The target is an HMA domain-containing protein from the grasses (Poaceae).

Target sequence: MDYRQFYCMTLRMSIDCNGCYQKIRRALLQMQELESHLIDRKHGRVSVWGAFSPQDVAIKIRKRTNRRVEILELREAAGPGGGDEQGAGGGQMPPN

Starting minibinder: MSEEERIRRILEFFERKMGIDQGEVFERVLKNPRLRRSFLVFLEMLREVFPDIWREFEEEEAAQ

Backbone model:
């Protein structure tokens, strides 16, 4: 069963040329844990959505693009309050 | 307007403006209620982070 937590995350990254944009785009498309993404080249922001570990994804993007990554926004998506709930926040995440 | 049609219009708008193929996302969102709720959270974040693009969408919708 898939018990992964979904997140929405926005990163600040410098995207000052087309080559930088394409490198970031390519890195995101190779990440299967991302359901979708949006790259705003004008404001230097990358938003991602999917079932992922936020720190792991931020590290992967930094390593694959060799660019500094700053997390601006992070939200839990489709929290455990959904259809098969016992209570908010707890029961869907396995113990570590 | 149904929530599904609103989601479809939003995805089509982003595909036009950003050049992103969102068709597979729409199909998955339609088939999975948990994924749909997650997608709505993503849209809410995008509304706050990219207000200029979102305002364009709302203006296009109001003009139709």
């Amino acid at each position: 069963m898939d018990y992964r937590q979904f997140y929405c995350m926005t990163l600040r990254m410098s995207i000052d040329c087309n080559g930088c944009y394409q490198k970031i785009r390519r890195a995101l498309l190779q990440m299967q844990e991302l359901e979708s993404h949006l790259i705003d080249r004008k404001h230097g922001r990358v938003s991602v959505w999917g079932a992922f570990s936020p720190q792991d994804v931020a590290i992967k993007i930094r390593k694959r693009t060799n660019r500094r990554v700053e997390i601006l926004e992070l939200r839990e998506a489709a929290g455990p309050g959904g259809g098969d709930e016992q209570g908010a926040g707890g029961g869907q995440m396995p113990p570590n | 307007m149904s929530e599904e049609e609103r989601i479809r219009r939003i995805l089509e708008f982003f595909e036009r403006k950003m050049g992103i193929d969102q068709g597979e996302v729409f199909e998955r969102v339609l088939k999975n209620p948990r994924l749909r709720r997650s997608f709505l959270v993503f849209l809410e974040m995008l509304r706050e982070v990219f207000p200029d693009i979102w305002r364009e969408f709302e203006e296009e919708e109001a003009a139709q």

The structures and effects described here are computed predictions, plausible but untested by experiment.

What happens with L35->F + F50->K? Binder L35, in helix 3, rests against target F6, E35 and W49, while loop residue F50 lies on target L38, D40 and R45. The pair comes out behind in the prediction, and the model cannot place the variant reliably. Lysine may cover L38 poorly, or phenylalanine may crowd position 35. The starting design remains the incumbent, the best so far.

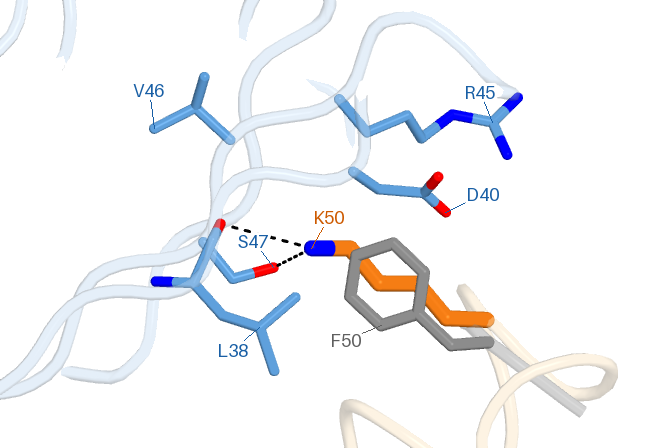
F50->K near target L38, D40, R45 and S47, with the old side chain gray, the new one orange and target residues blue. In every panel, a dashed line is a polar contact in that particular model; the text follows the consensus of the predictions, so the two can differ.

Does E4->A + L30->Y matter? These residues, in helices 1 and 2, have no lasting contact with the target. Predicted affinity is about the same, so neither change is kept. The new side chains also stay clear, although binder V25 and V29 now reach target S36 and W49.

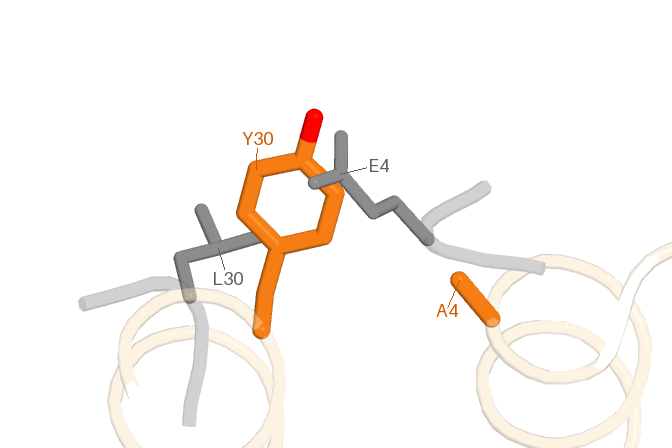
E4->A + L30->Y, with no target residue close enough to draw.

How about Q22->F + S38->N + F39->W? Loop residue Q22 grazes target S36 and H37. In helix 3, S38 hydrogen-bonds to target W49 and sits against F6 and A77, while F39 leans on W49. The step is predicted to diminish binding sharply and is dropped. No dependable complex emerges, perhaps because two enlarged side chains crowd W49.

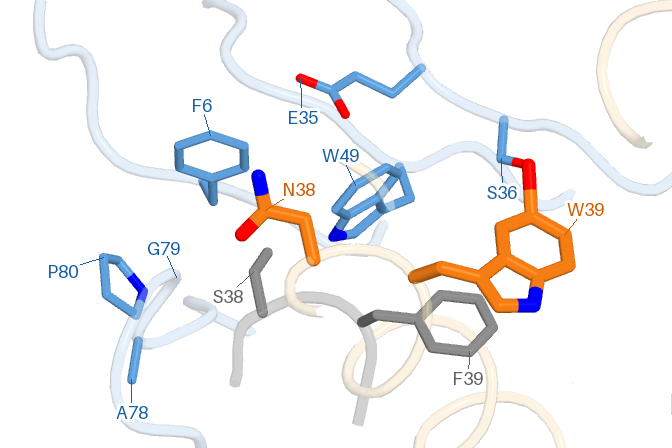
S38->N + F39->W near target F6, E35, S36 and W49.

What does Q22->W + E44->W do? Q22 skims target S36 and H37, and E44, in helix 3, skims target R75. The prediction is essentially level, and the incumbent stays. W22 settles against S36, W44 only brushes R75, and binder R28 loses its hydrogen bond to the target E35 backbone. These peripheral positions seem to accept bulk without profiting from it.

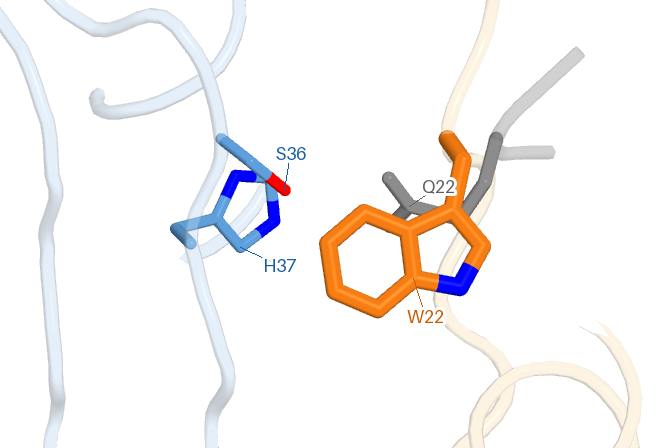
Q22->W beside target S36 and H37.

How does F42->L + V49->G fare? Both sit in helix 3, where F42 covers target C8, S47 and W49, and V49 lightly meets T10 and R45. This is computed to be unfavorable and is set aside. The variant's placement is uncertain. Leucine may cover the target's strands less fully than a ring, and glycine may loosen the helix.

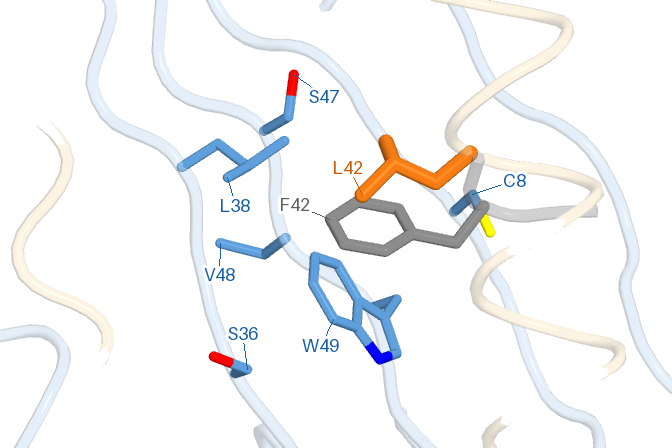
F42->L among target C8, L38, S47 and W49.

Will F26->Y + E61->M make a difference? Neither residue, in helices 2 and 4, engages the target. Predicted binding hardly moves, and the incumbent holds. The replacements make no contact either, and new hydrogen bonds from binder R34 to the backbone of target D2 and R4 bring no evident benefit.

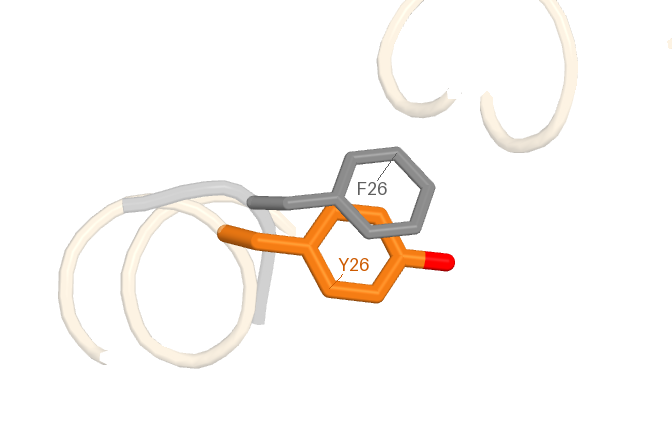
F26->Y, with no target residue within drawing range.

What follows from N32->S + E48->R + F50->Y? Loop residue N32 is clear of the target, E48 in helix 3 forms a salt bridge with target R75, and F50 lies on L38, D40 and R45. The variant comes out ahead in the prediction and becomes the incumbent. S32 remains clear, and R48 pairs with target E73, though near the like charge of R75. Y50 keeps the ring's contacts and adds a hydrogen bond to S47. Binder R34 also gains a salt bridge to target D2. These polar links plausibly help, but their shares cannot be separated.

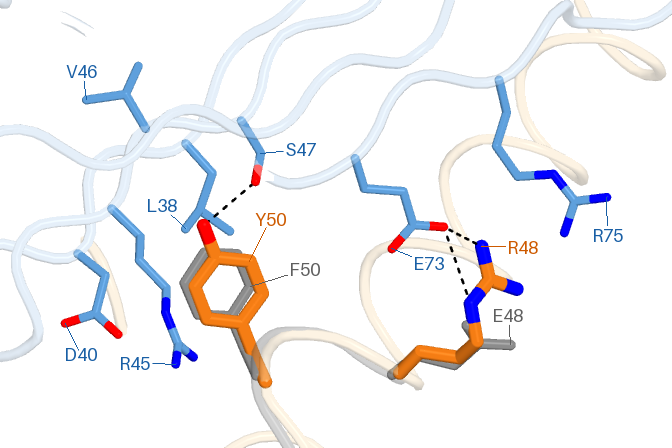
F50->Y + E48->R near target L38, D40, R45, S47, E73 and R75.

What about F42->K + M45->N? F42 covers target C8, S47, V48 and W49, and M45, one helical turn along, meets C8, M9 and E73. Predicted affinity is much lower, so both are discarded. The model finds no convincing arrangement, probably because charged and polar groups replace the hydrophobic center of the interface.

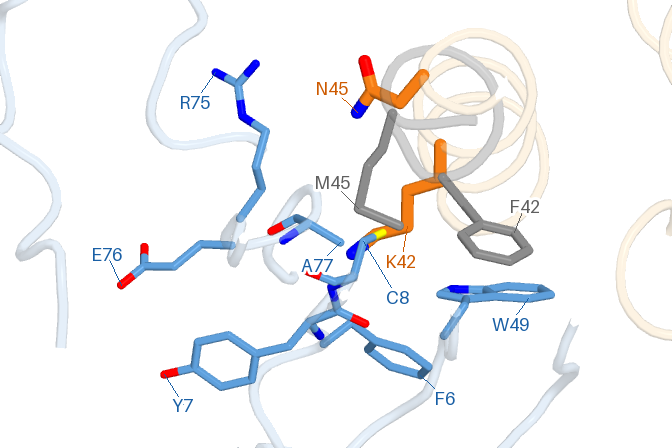
F42->K + M45->N laid onto the earlier design's pose, near target F6, C8, W49 and R75.

Where does L35->I + L46->K lead? L35 touches target F6 and E35, while L46, also in helix 3, just reaches S47. The pair falls far behind in the prediction and is not kept. There is no reliable complex to inspect, but lysine may put a charge where the helix needs a nonpolar face.

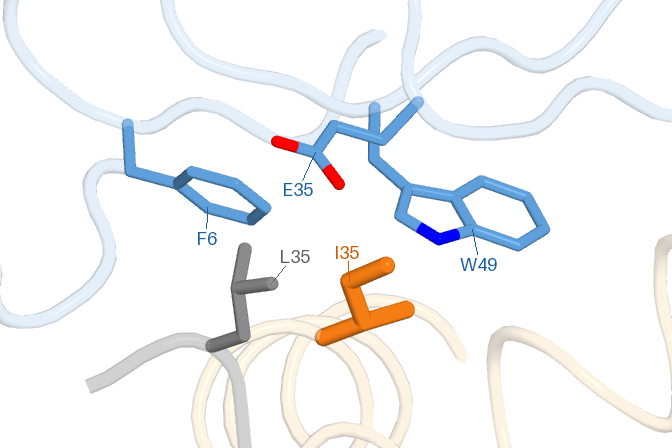
L35->I near target F6, E35 and W49.

And if L35->I comes with another partner, as E27->R + L35->I? E27, in helix 2, has no steady contact, and L35 still meets target F6 and E35. This step is predicted to boost binding and gives the new incumbent. R27 stays off the target, while I35 nestles against F6 and W49, a natural setting for a branched hydrophobic side chain. Binder M18 and G19 gain backbone hydrogen bonds to target R25, though F14 leaves target L38. Since isoleucine is acceptable here, L46->K is the likelier cause of the previous loss.

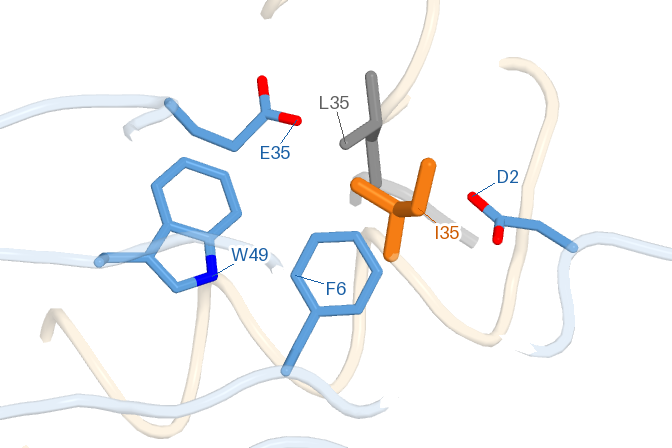
L35->I beside target D2, F6, E35 and W49.

What comes of R6->K + G19->A + R47->W? R6 in helix 1 and R47 in helix 3 lack steady contacts, while loop residue G19 makes a backbone hydrogen bond to target R25. Predicted affinity is lower, and the incumbent stands. K6 and W47 remain unengaged, A19 only grazes R25, and binder M18 loses its bond to R25 too. The loop may need a backbone shape that glycine adopts more easily.

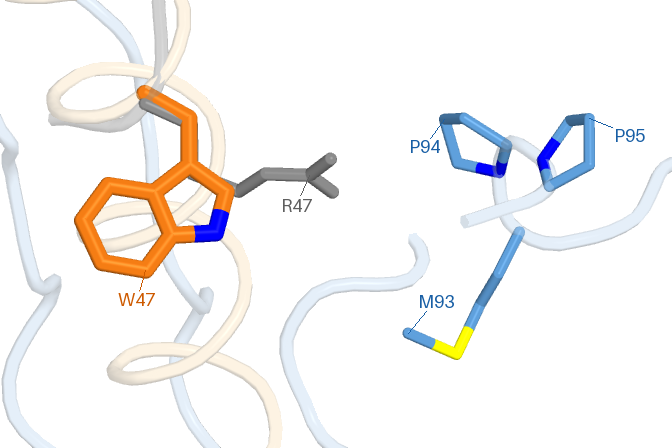
R47->W with target M93, P94 and P95.

How much does V25->I + D52->N alter? V25, in helix 2, sits against target E35 and W49, and D52, in helix 4, brushes H43. The step is computed to be strongly unfavorable and is rejected. I25 contacts S36 and W49, N52 drifts clear, and the binder's M18 and G19 lose their bonds to target R25. Extra bulk may displace that loop, though removing the negative charge could also matter.

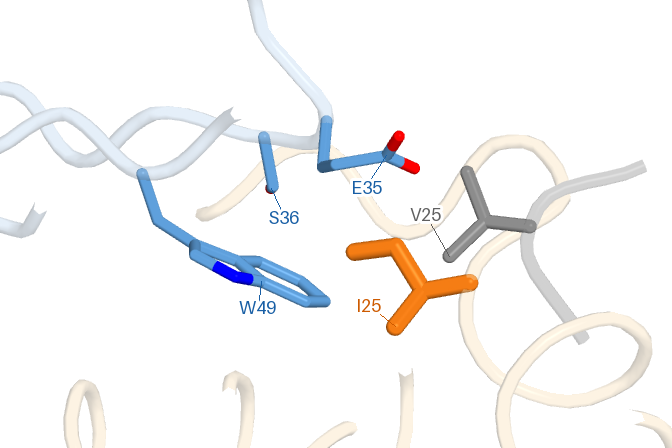
V25->I near target E35, S36 and W49.

What is the effect of R34->H + L43->M + R48->H? All lie in helix 3. R34 hydrogen-bonds to the backbone of target D2, R4 and G79, L43 makes no steady contact, and R48 pairs with target E73. The variant comes out behind in the prediction and is dropped. H34 keeps only the R4 hydrogen bond, M43 stays clear, and H48 loses the salt bridge. Histidine, shorter and mostly uncharged, probably cannot match arginine's reach.

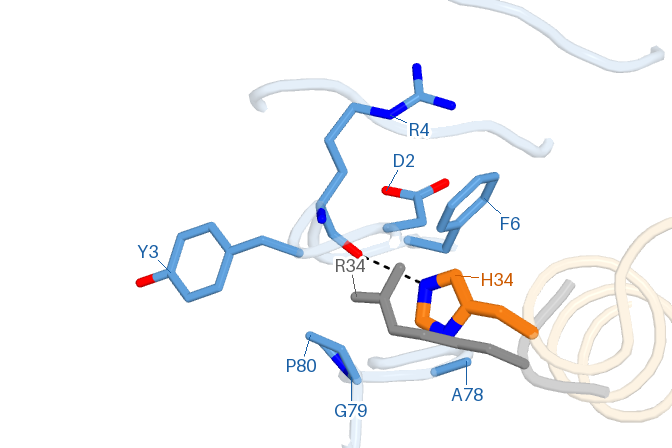
R34->H near target D2, Y3, R4, F6 and G79.

What would I35->G + S38->E + E44->L do? I35 rests on target F6 and W49, S38 hydrogen-bonds to W49, and E44 has no steady partner. Predicted binding drops steeply, leaving the incumbent in place. The model cannot settle on a complex. Glycine removes a hydrophobic contact, and glutamate likely forces a large, charged group into a tight aromatic site.

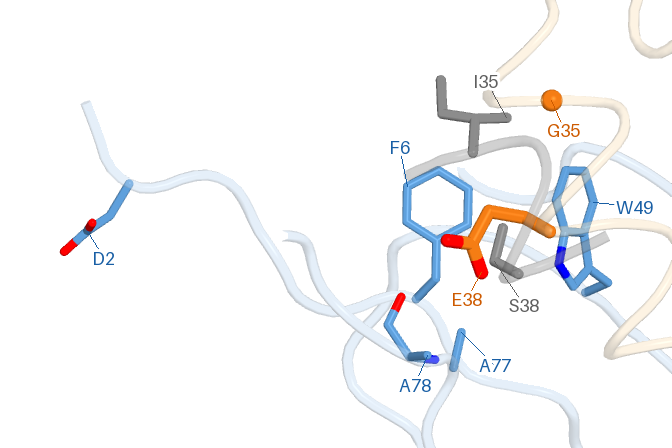
S38->E + I35->G near target F6, W49 and A77.

How does Q22->F + I35->L compare? Q22 now hydrogen-bonds to target S36 and the E35 backbone, and I35 touches F6 and W49. Predicted affinity is far lower, so neither is adopted. F22 lies against S36 without those bonds, L35 keeps only F6, and the binder loop releases target R25. Position 22 accepted tryptophan when it was only loosely engaged, so glutamine may matter only once its hydrogen bonds have formed. The return to leucine may share the blame.

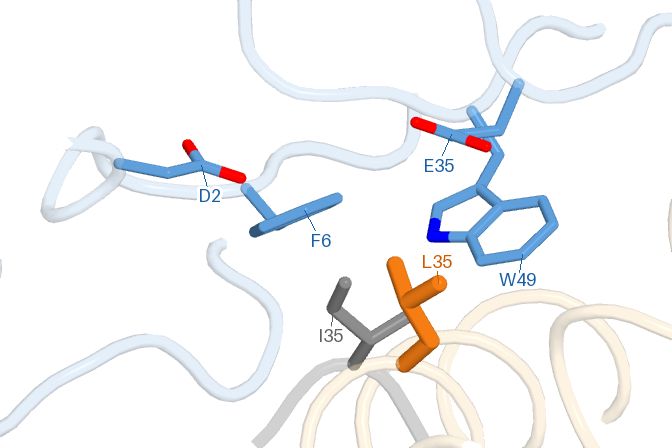
I35->L beside target D2, F6, E35 and W49.

What happens with R6->V + R28->I? R6 is away from the target, while R28, in helix 2, forms a salt bridge with target E35. The pair is computed to be favorable and takes over as incumbent. V6 makes no contact, and I28 merely brushes target F6. The binder shifts, bringing its F14 and K17 onto target L38 and M18 onto S36, while G19 loses its bond to R25. The new seating may outweigh the lost salt bridge, but the changed residues' own contacts do not explain the gain.

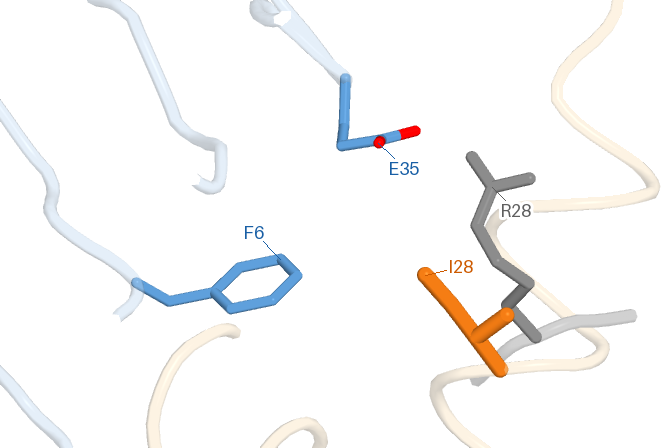
R28->I near target F6 and E35.

What about Q22->F + F39->W + M45->Q? Q22 hydrogen-bonds to target E35 and S36, F39 leans on W49, and M45 spans C8, M9, T10 and E73. The step is predicted to diminish binding greatly, and the incumbent stays. No trustworthy placement emerges. Lost hydrogen bonds, crowding at W49 and a more polar position 45 could each contribute.

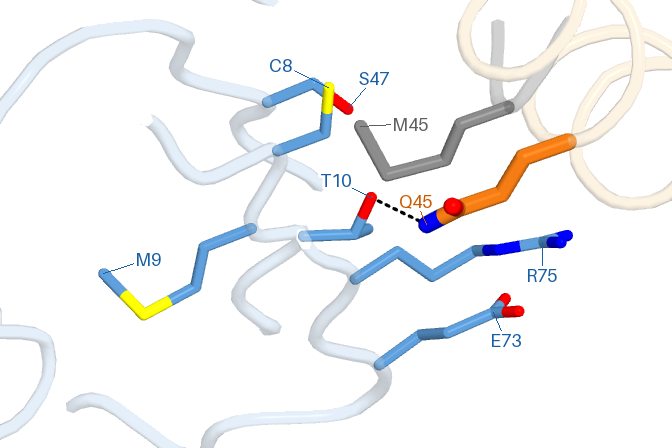
M45->Q near target C8, M9, T10, E73 and R75.

The best design overall carries R6->V + E27->R + R28->I + N32->S + L35->I + E48->R + F50->Y. It comes out far ahead of the start in the prediction, and its interface is modelled with confidence.

Final sequence: MSEEEVIRRILEFFERKMGIDQGEVFRIVLKSPRIRRSFLVFLEMLRRVYPDIWREFEEEEAAQ

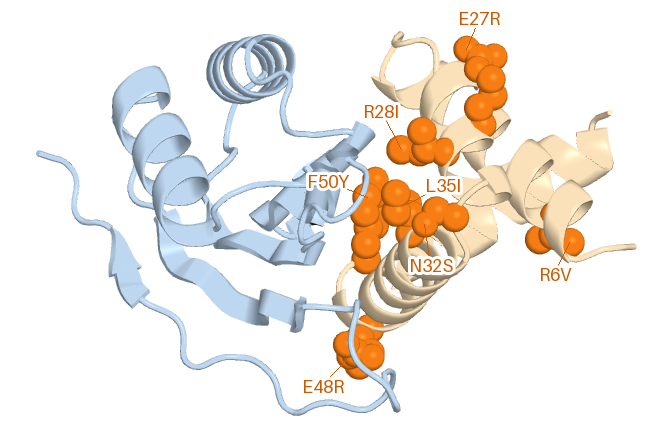
The final complex, with the target pale blue, the binder pale orange and side chains that differ from the start as orange spheres.

What, then, does this target want? The predictions favor a hydrophobic helix laid across its strands. Binder I35 and F39 meet target W49, aromatic F42 and nonpolar M45 cover the area around target C8, and small S38 hydrogen-bonds to W49. Target L38 is surrounded by binder F14, L46, Y50 and I53.

At the rim, the predictions favor polar side chains with enough reach: binder Q22 for target E35 and S36, R34 for the target R4 backbone, R48 for target E73, and D52 for target K42. Compact V25 and flexible G19 appear worth keeping.

Most changes come in groups, so lessons about single positions remain inferences. Still, the predictions argue against lysine at binder positions 42, 46 or 50, polar replacements at 45, larger side chains at 25, 38 or 39, and phenylalanine at 22.